User: What is the target?

Model: A bacterial chaperone of the HypC/HybG/HupF family, whose members help assemble hydrogenases.

User: My starting design is an 81-residue minibinder. Where does it sit?

Target: MCLAVPAQLVEQDGSCGVVDLHGNRVPVNTLMTPEAVVGDWVLIHAGFTIERLDSRQATETWSLINDLRRAGAPATSKGDAAPDAAGGDYE

Starting binder: SPLSLEELIELVRDNRERAKERFREAIREYEESGFSEDIVMRILYRHLKKFVESDEELSENEIRRIGAAAMLLEQMLMAAQ

Modelled complex:
Amino acid sequence: MCLAVPAQLVEQDGSCGVVDLHGNRVPVNTLMTPEAVVGDWVLIHAGFTIERLDSRQATETWSLINDLRRAGAPATSKGDAAPDAAGGDYE
Amino acid sequence: SPLSLEELIELVRDNRERAKERFREAIREYEESGFSEDIVMRILYRHLKKFVESDEELSENEIRRIGAAAMLLEQMLMAAQ
Repeated sequence: MCLAVPAQLVEQDGSCGVVDLHGNRVPVNTLMTPEAVVGDWVLIHAGFTIERLDSRQATETWSLINDLRRAGAPATSKGDAAPDAAGGDYE
Repeated sequence: SPLSLEELIELVRDNRERAKERFREAIREYEESGFSEDIVMRILYRHLKKFVESDEELSENEIRRIGAAAMLLEQMLMAAQ
């Protein structure tokens, strides 16, 4: 029942960041990943960067997410990896 | 009863044993929930489990991370009920 999307951090100022999510600039809170720097891949949930991934980890995370969705994932089968539920409500 | 992000951060910073006690309950709920394959919950759970099982001194960044992880996991567990 949750969305987890790898995205690349493109701006950061304190705990405020911006990720590139399929060409869209999405604001995020980076409080959980203070070690992340611009260029890093991060996993997004609920407007937070919850994990810092290197490029290998980002690929592995995407592969895991896709495998879970194909295998009839647990109760959280809503995996629209592109939309950024937290970032899509930026008005 | 739900706590705000700042209240959870303050709990971790100022009353580590009470924070551990609260987070052990969230950890148990996750383990009993059947959501063990949810990648987001698993990431959040690992942060809390590491905190509960360790007495190492924490940086301010670590304290804030643990507070946010707790807030998010508790919210997700409540929504799954």

Model: Its third and fourth helices cover a largely nonpolar patch, including the target's strand residues H45, F48 and I50 and loop residues L31, M32 and P34, with acidic E35 and E51 alongside. All structures and outcomes here are computed predictions, not measurements. Each step is compared with the reference, the best design so far.

User: I need a binder at least as good as the reference. Does swapping I to L at position 39 and V to N at position 40 clear that bar?

Model: No, it is predicted to fall short. In helix 3, L39 sits more firmly against target A4 and reaches L43. But N40 keeps only target I50, losing valine's contacts with A4 and H45. A polar amide may suit this greasy spot poorly.

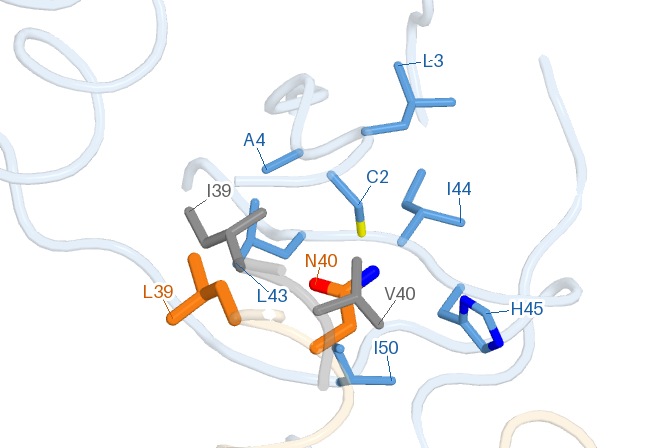
Swaps I to L at 39 and V to N at 40 near target A4, L43, H45 and I50, with old side chains gray, new ones orange and target residues blue. These views use one predicted model apiece and draw its polar contacts as dashes; the discussion ignores those that don't recur across predictions.

User: Describe binding with F to Y at position 35 and R to K at position 46.

Model: It is predicted to bind much as the reference does, which stays in place. The binder's loop residue 35 loses target M1, and lysine drops arginine's salt bridge to target E51. Neither contact appears essential.

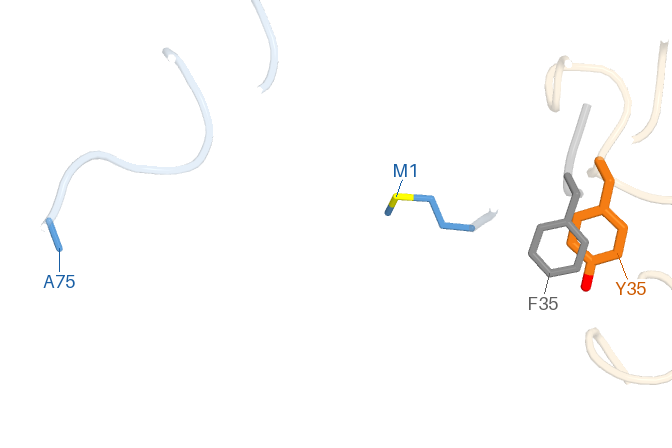
F to Y at 35, with target M1 and A75.

User: Tighter, looser or the same for R to F at position 46 and R to Q at position 64?

Model: Much looser, as modelled. Binder Q64 still touches target L31, while F46 loses the E51 salt bridge and binder I43 slips off target I50. Lysine gave up that bridge harmlessly, so the lost packing, or an aromatic ring near an acid, may matter more.

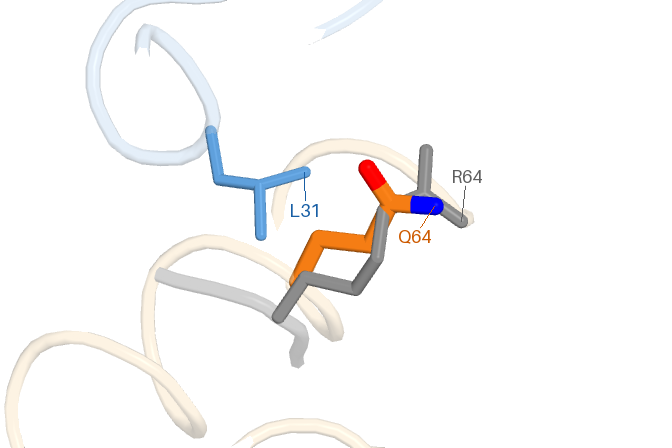
R to Q at 64, beside target L31.

User: Is affinity gained or lost with I to T at position 39 and I to L at position 43?

Model: Predicted affinity drops. Binder T39 loses isoleucine's faint contacts with target A4 and L64, and binder L43 keeps target E51 but loses I50. Helix 3 seems sensitive to side-chain shape as well as greasiness.

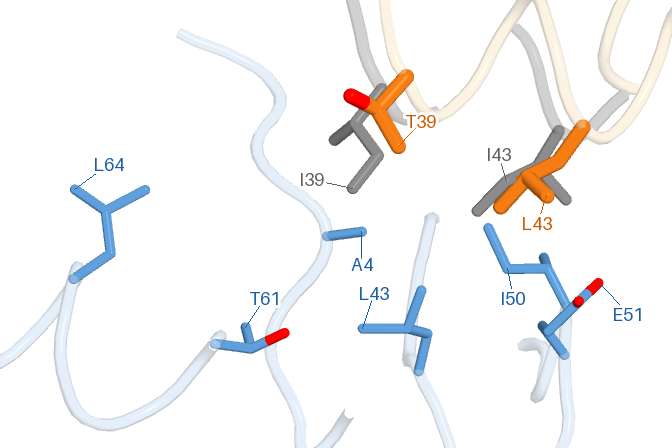
I to T at 39 and I to L at 43, near target A4, I50, E51 and L64.

User: Do E to I at position 37 and L to I at position 44 improve binding?

Model: No, predicted binding worsens. Binder position 37 has no lasting contact either way, but I44 loses leucine's hold on target M32. Isoleucine branches closer to the backbone, which may spoil its reach.

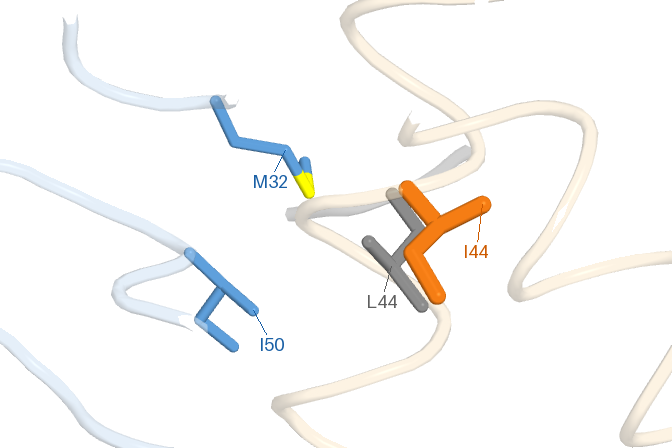
L to I at 44, near target M32 and I50.

User: Does R to Y at position 65 with A to V at position 69 meet the bar?

Model: No, it is predicted to fall far short, with no reliable placement on the target. In helix 4, R65 lay against target M32, hydrogen-bonded to its backbone and formed a salt bridge with E35. Tyrosine cannot supply that charge, and valine may crowd M32, which binder A69 only grazed.

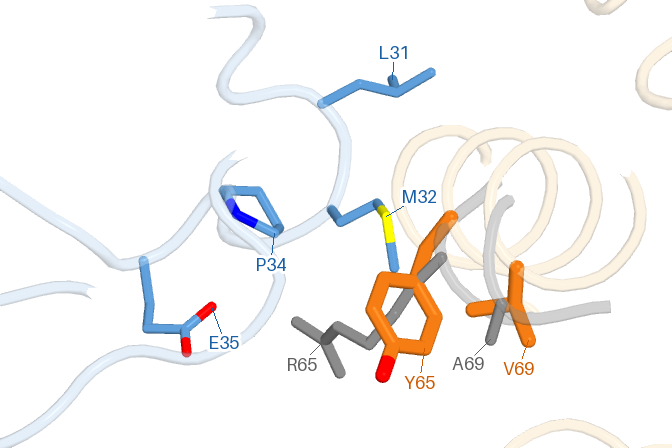
R to Y at 65 and A to V at 69, near target M32, P34 and E35.

User: How does binding compare with N to D at position 61 and R to G at position 64?

Model: It is predicted to be tighter, and this becomes the reference. Binder D61 rests on target P34 as asparagine did, while G64 only brushes target L31, where arginine packed. The contacts don't explain the gain, and neither swap can be credited alone.

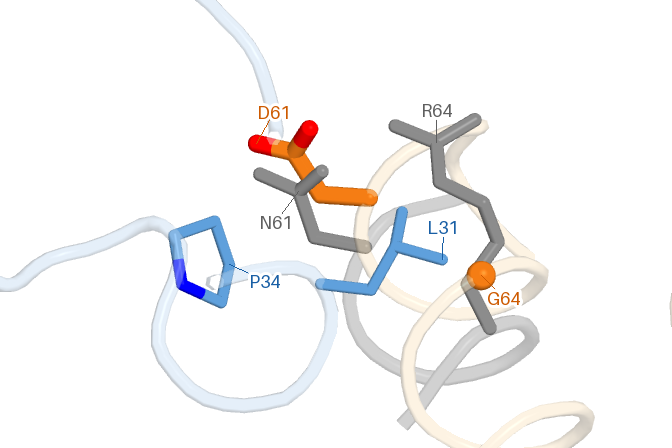
N to D at 61 and R to G at 64, beside target P34 and L31.

User: What is the verdict on L to F at position 5 and V to A at position 40?

Model: Far looser in the prediction, with no dependable bound arrangement. Binder L5, in helix 1, touched target L31 and F48, and binder V40 covered H45 and I50. The ring could crowd one spot while alanine underfills the other.

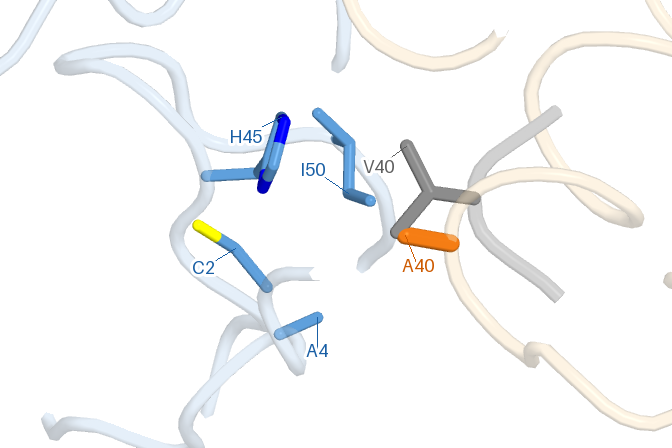
V to A at 40, near target A4, H45 and I50.

User: Do F to Y at position 35 and V to I at position 40 gain or lose affinity?

Model: Neither; predicted affinity is about unchanged, so the reference stands. Binder position 35 stays clear of the target. I40 keeps target H45 and I50 and adds C2, L3 and A4. Valine's close relative fits, but extra contacts need not bring a gain.

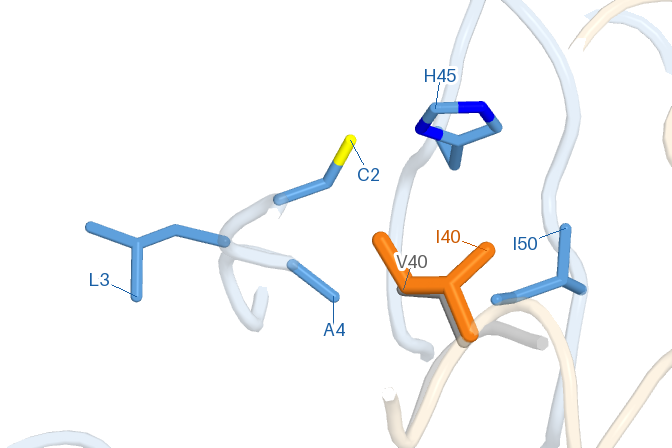
V to I at 40, among target C2, L3, A4, H45 and I50.

User: Is binding improved by M to L at position 41 and A to Y at position 69?

Model: No, it is predicted to be much worse, and the binder finds no convincing position. Binder M41 had no stable contact, whereas A69 now nestles against target M32. Both larger residues tried at 69 accompany steep losses, suggesting little room there.

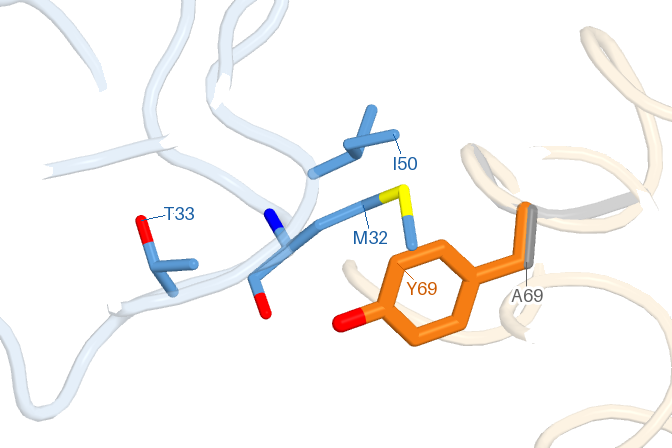
A to Y at 69, overlaid on the earlier pose near target M32, T33 and I50.

User: Are D to I at position 38 and L to T at position 72 at least as good as the reference?

Model: No, the predicted shortfall is large, and the placement is uncertain. The binder's loop residue D38 skimmed target M1 and C2, while L72, in helix 4, leaned on target F48. Shorter, more polar threonine probably covers that ring poorly.

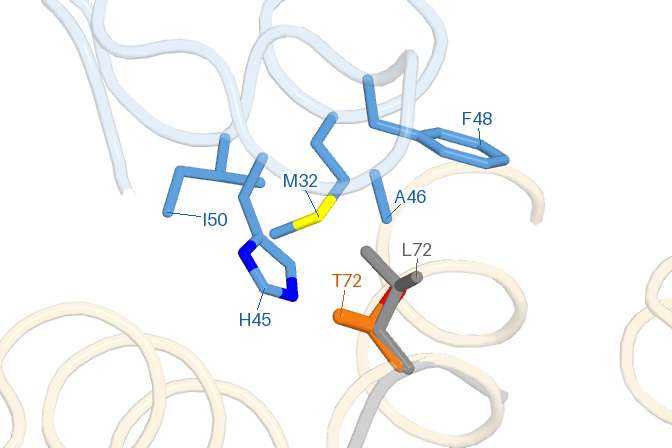
L to T at 72, overlaid on the earlier pose near target H45, A46 and F48.

User: Describe binding with V to L at position 40 and L to R at position 72.

Model: It is expected to be far weaker, with no trustworthy pose. Leucine changes the shape facing target H45 and I50, and arginine brings charge to the nonpolar contact with target F48. Either could be responsible.

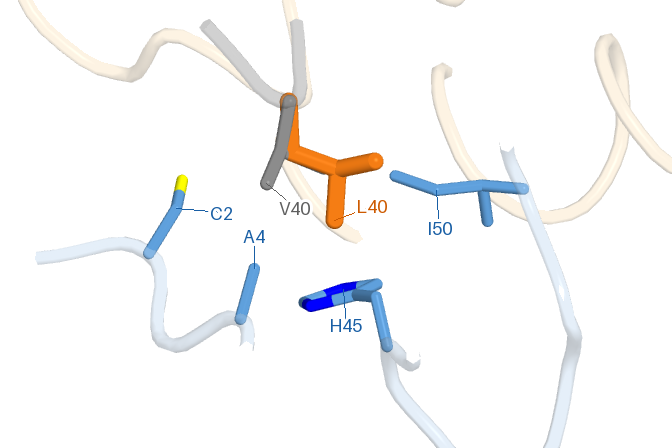
V to L at 40, overlaid on the earlier pose near target A4, H45 and I50.

User: Tighter or looser with D to M at position 61 and L to M at position 72?

Model: Much looser by prediction, again without a settled pose. Binder D61 touched target P34, and L72 touched target F48. Methionine is nonpolar, so leucine's shape may matter at 72, though the swap at 61 could equally be the cause.

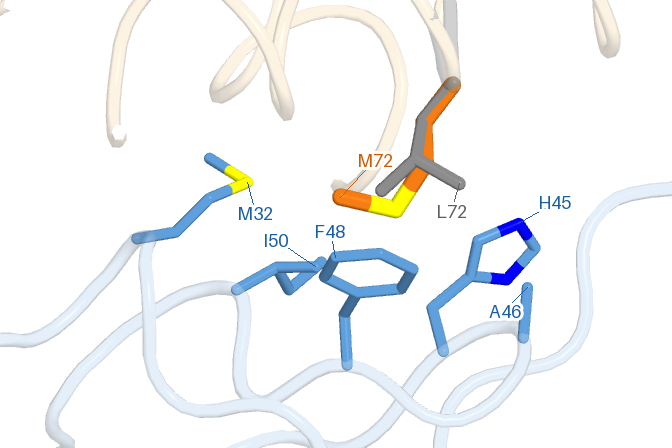
L to M at 72, overlaid on the earlier pose near target M32, F48 and I50.

User: What happens to affinity with V to Y at position 40 and L to Y at position 44?

Model: Predicted affinity falls sharply. Binder Y40 adds packing and hydrogen bonds to the backbone of target L3 and A4, while Y44 reaches target I50 and hydrogen-bonds to H45. Yet binder A69 loses target M32. The bulky rings may be wedging helix 4 away.

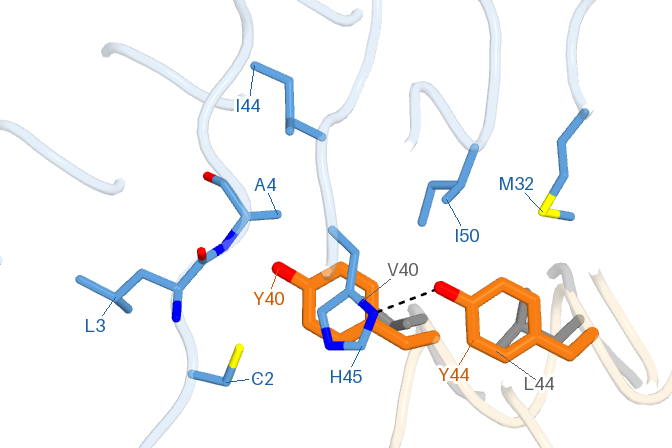
V to Y at 40 and L to Y at 44, near target L3, A4, M32, H45 and I50.

User: Do I to R at position 9 and V to A at position 40 help?

Model: No, binding is predicted to weaken. In helix 1, R9 lies against target L31, which isoleucine only grazed, but binder A40 keeps target H45 and loses I50. Alanine is probably too short to span them.

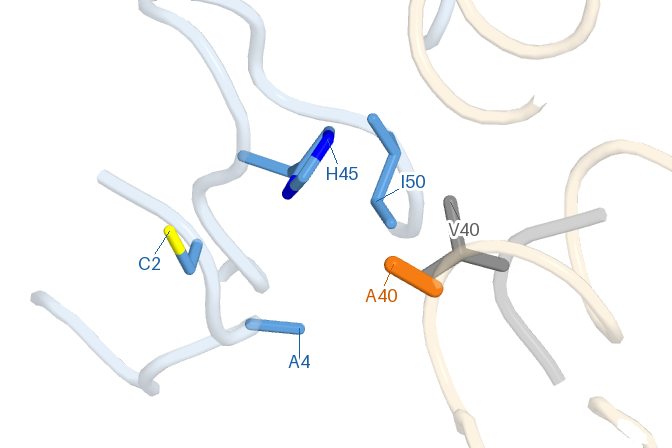
V to A at 40, with target C2, A4, H45 and I50.

User: Does F to L at position 35 with M to F at position 71 clear the bar?

Model: Yes, it is predicted to surpass the reference and replaces it. Binder position 35 remains off the target, while F71 meets target F48 as methionine did. Binder I39 gains target L43 and binder A68 gains target L31, though binder M76 loses H45. Ring-against-ring packing is a plausible benefit, but neither swap is tested alone.

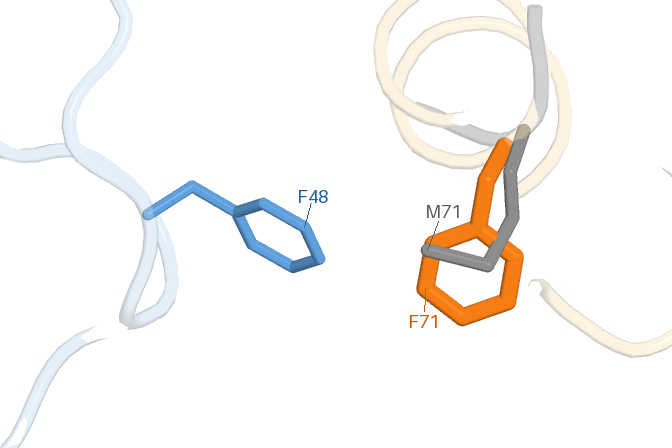
M to F at 71, beside target F48.

User: Which design is best overall?

Model: That one. It carries F to L at position 35, N to D at 61, R to G at 64 and M to F at 71. It is predicted to bind far better than the start, with a confidently modelled interface.

Final binder: SPLSLEELIELVRDNRERAKERFREAIREYEESGLSEDIVMRILYRHLKKFVESDEELSEDEIGRIGAAAFLLEQMLMAAQ

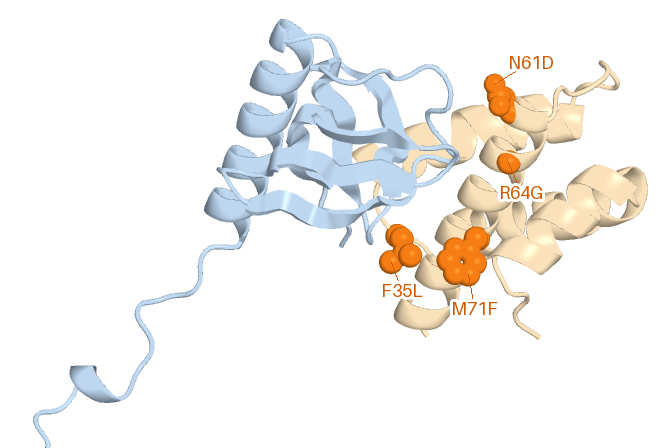
The final complex, with the target pale blue, the binder pale orange and the changed side chains as orange spheres.

User: What does this target want from a binder?

Model: The predictions favor closely fitted nonpolar packing, though the paired swaps leave individual roles uncertain. Around target F48, they favor binder L5, L72 and an aromatic F71. Over target H45 and I50, they favor valine or isoleucine at binder position 40, flanked by I39 and I43. Target M32 suits binder L44 and small alanines at 68 and 69, with R65 bonding to its backbone and pairing with target E35. Binder D61 and G64 do well together, while position 35 is permissive and 46 accepts lysine.

The predictions argue against bulk at binder position 69, tyrosines at 40 and 44 together, a small or polar residue at 40, and replacing R65 or L72. Contacts with target M32 and I50 seem more worth preserving than new ones are worth adding.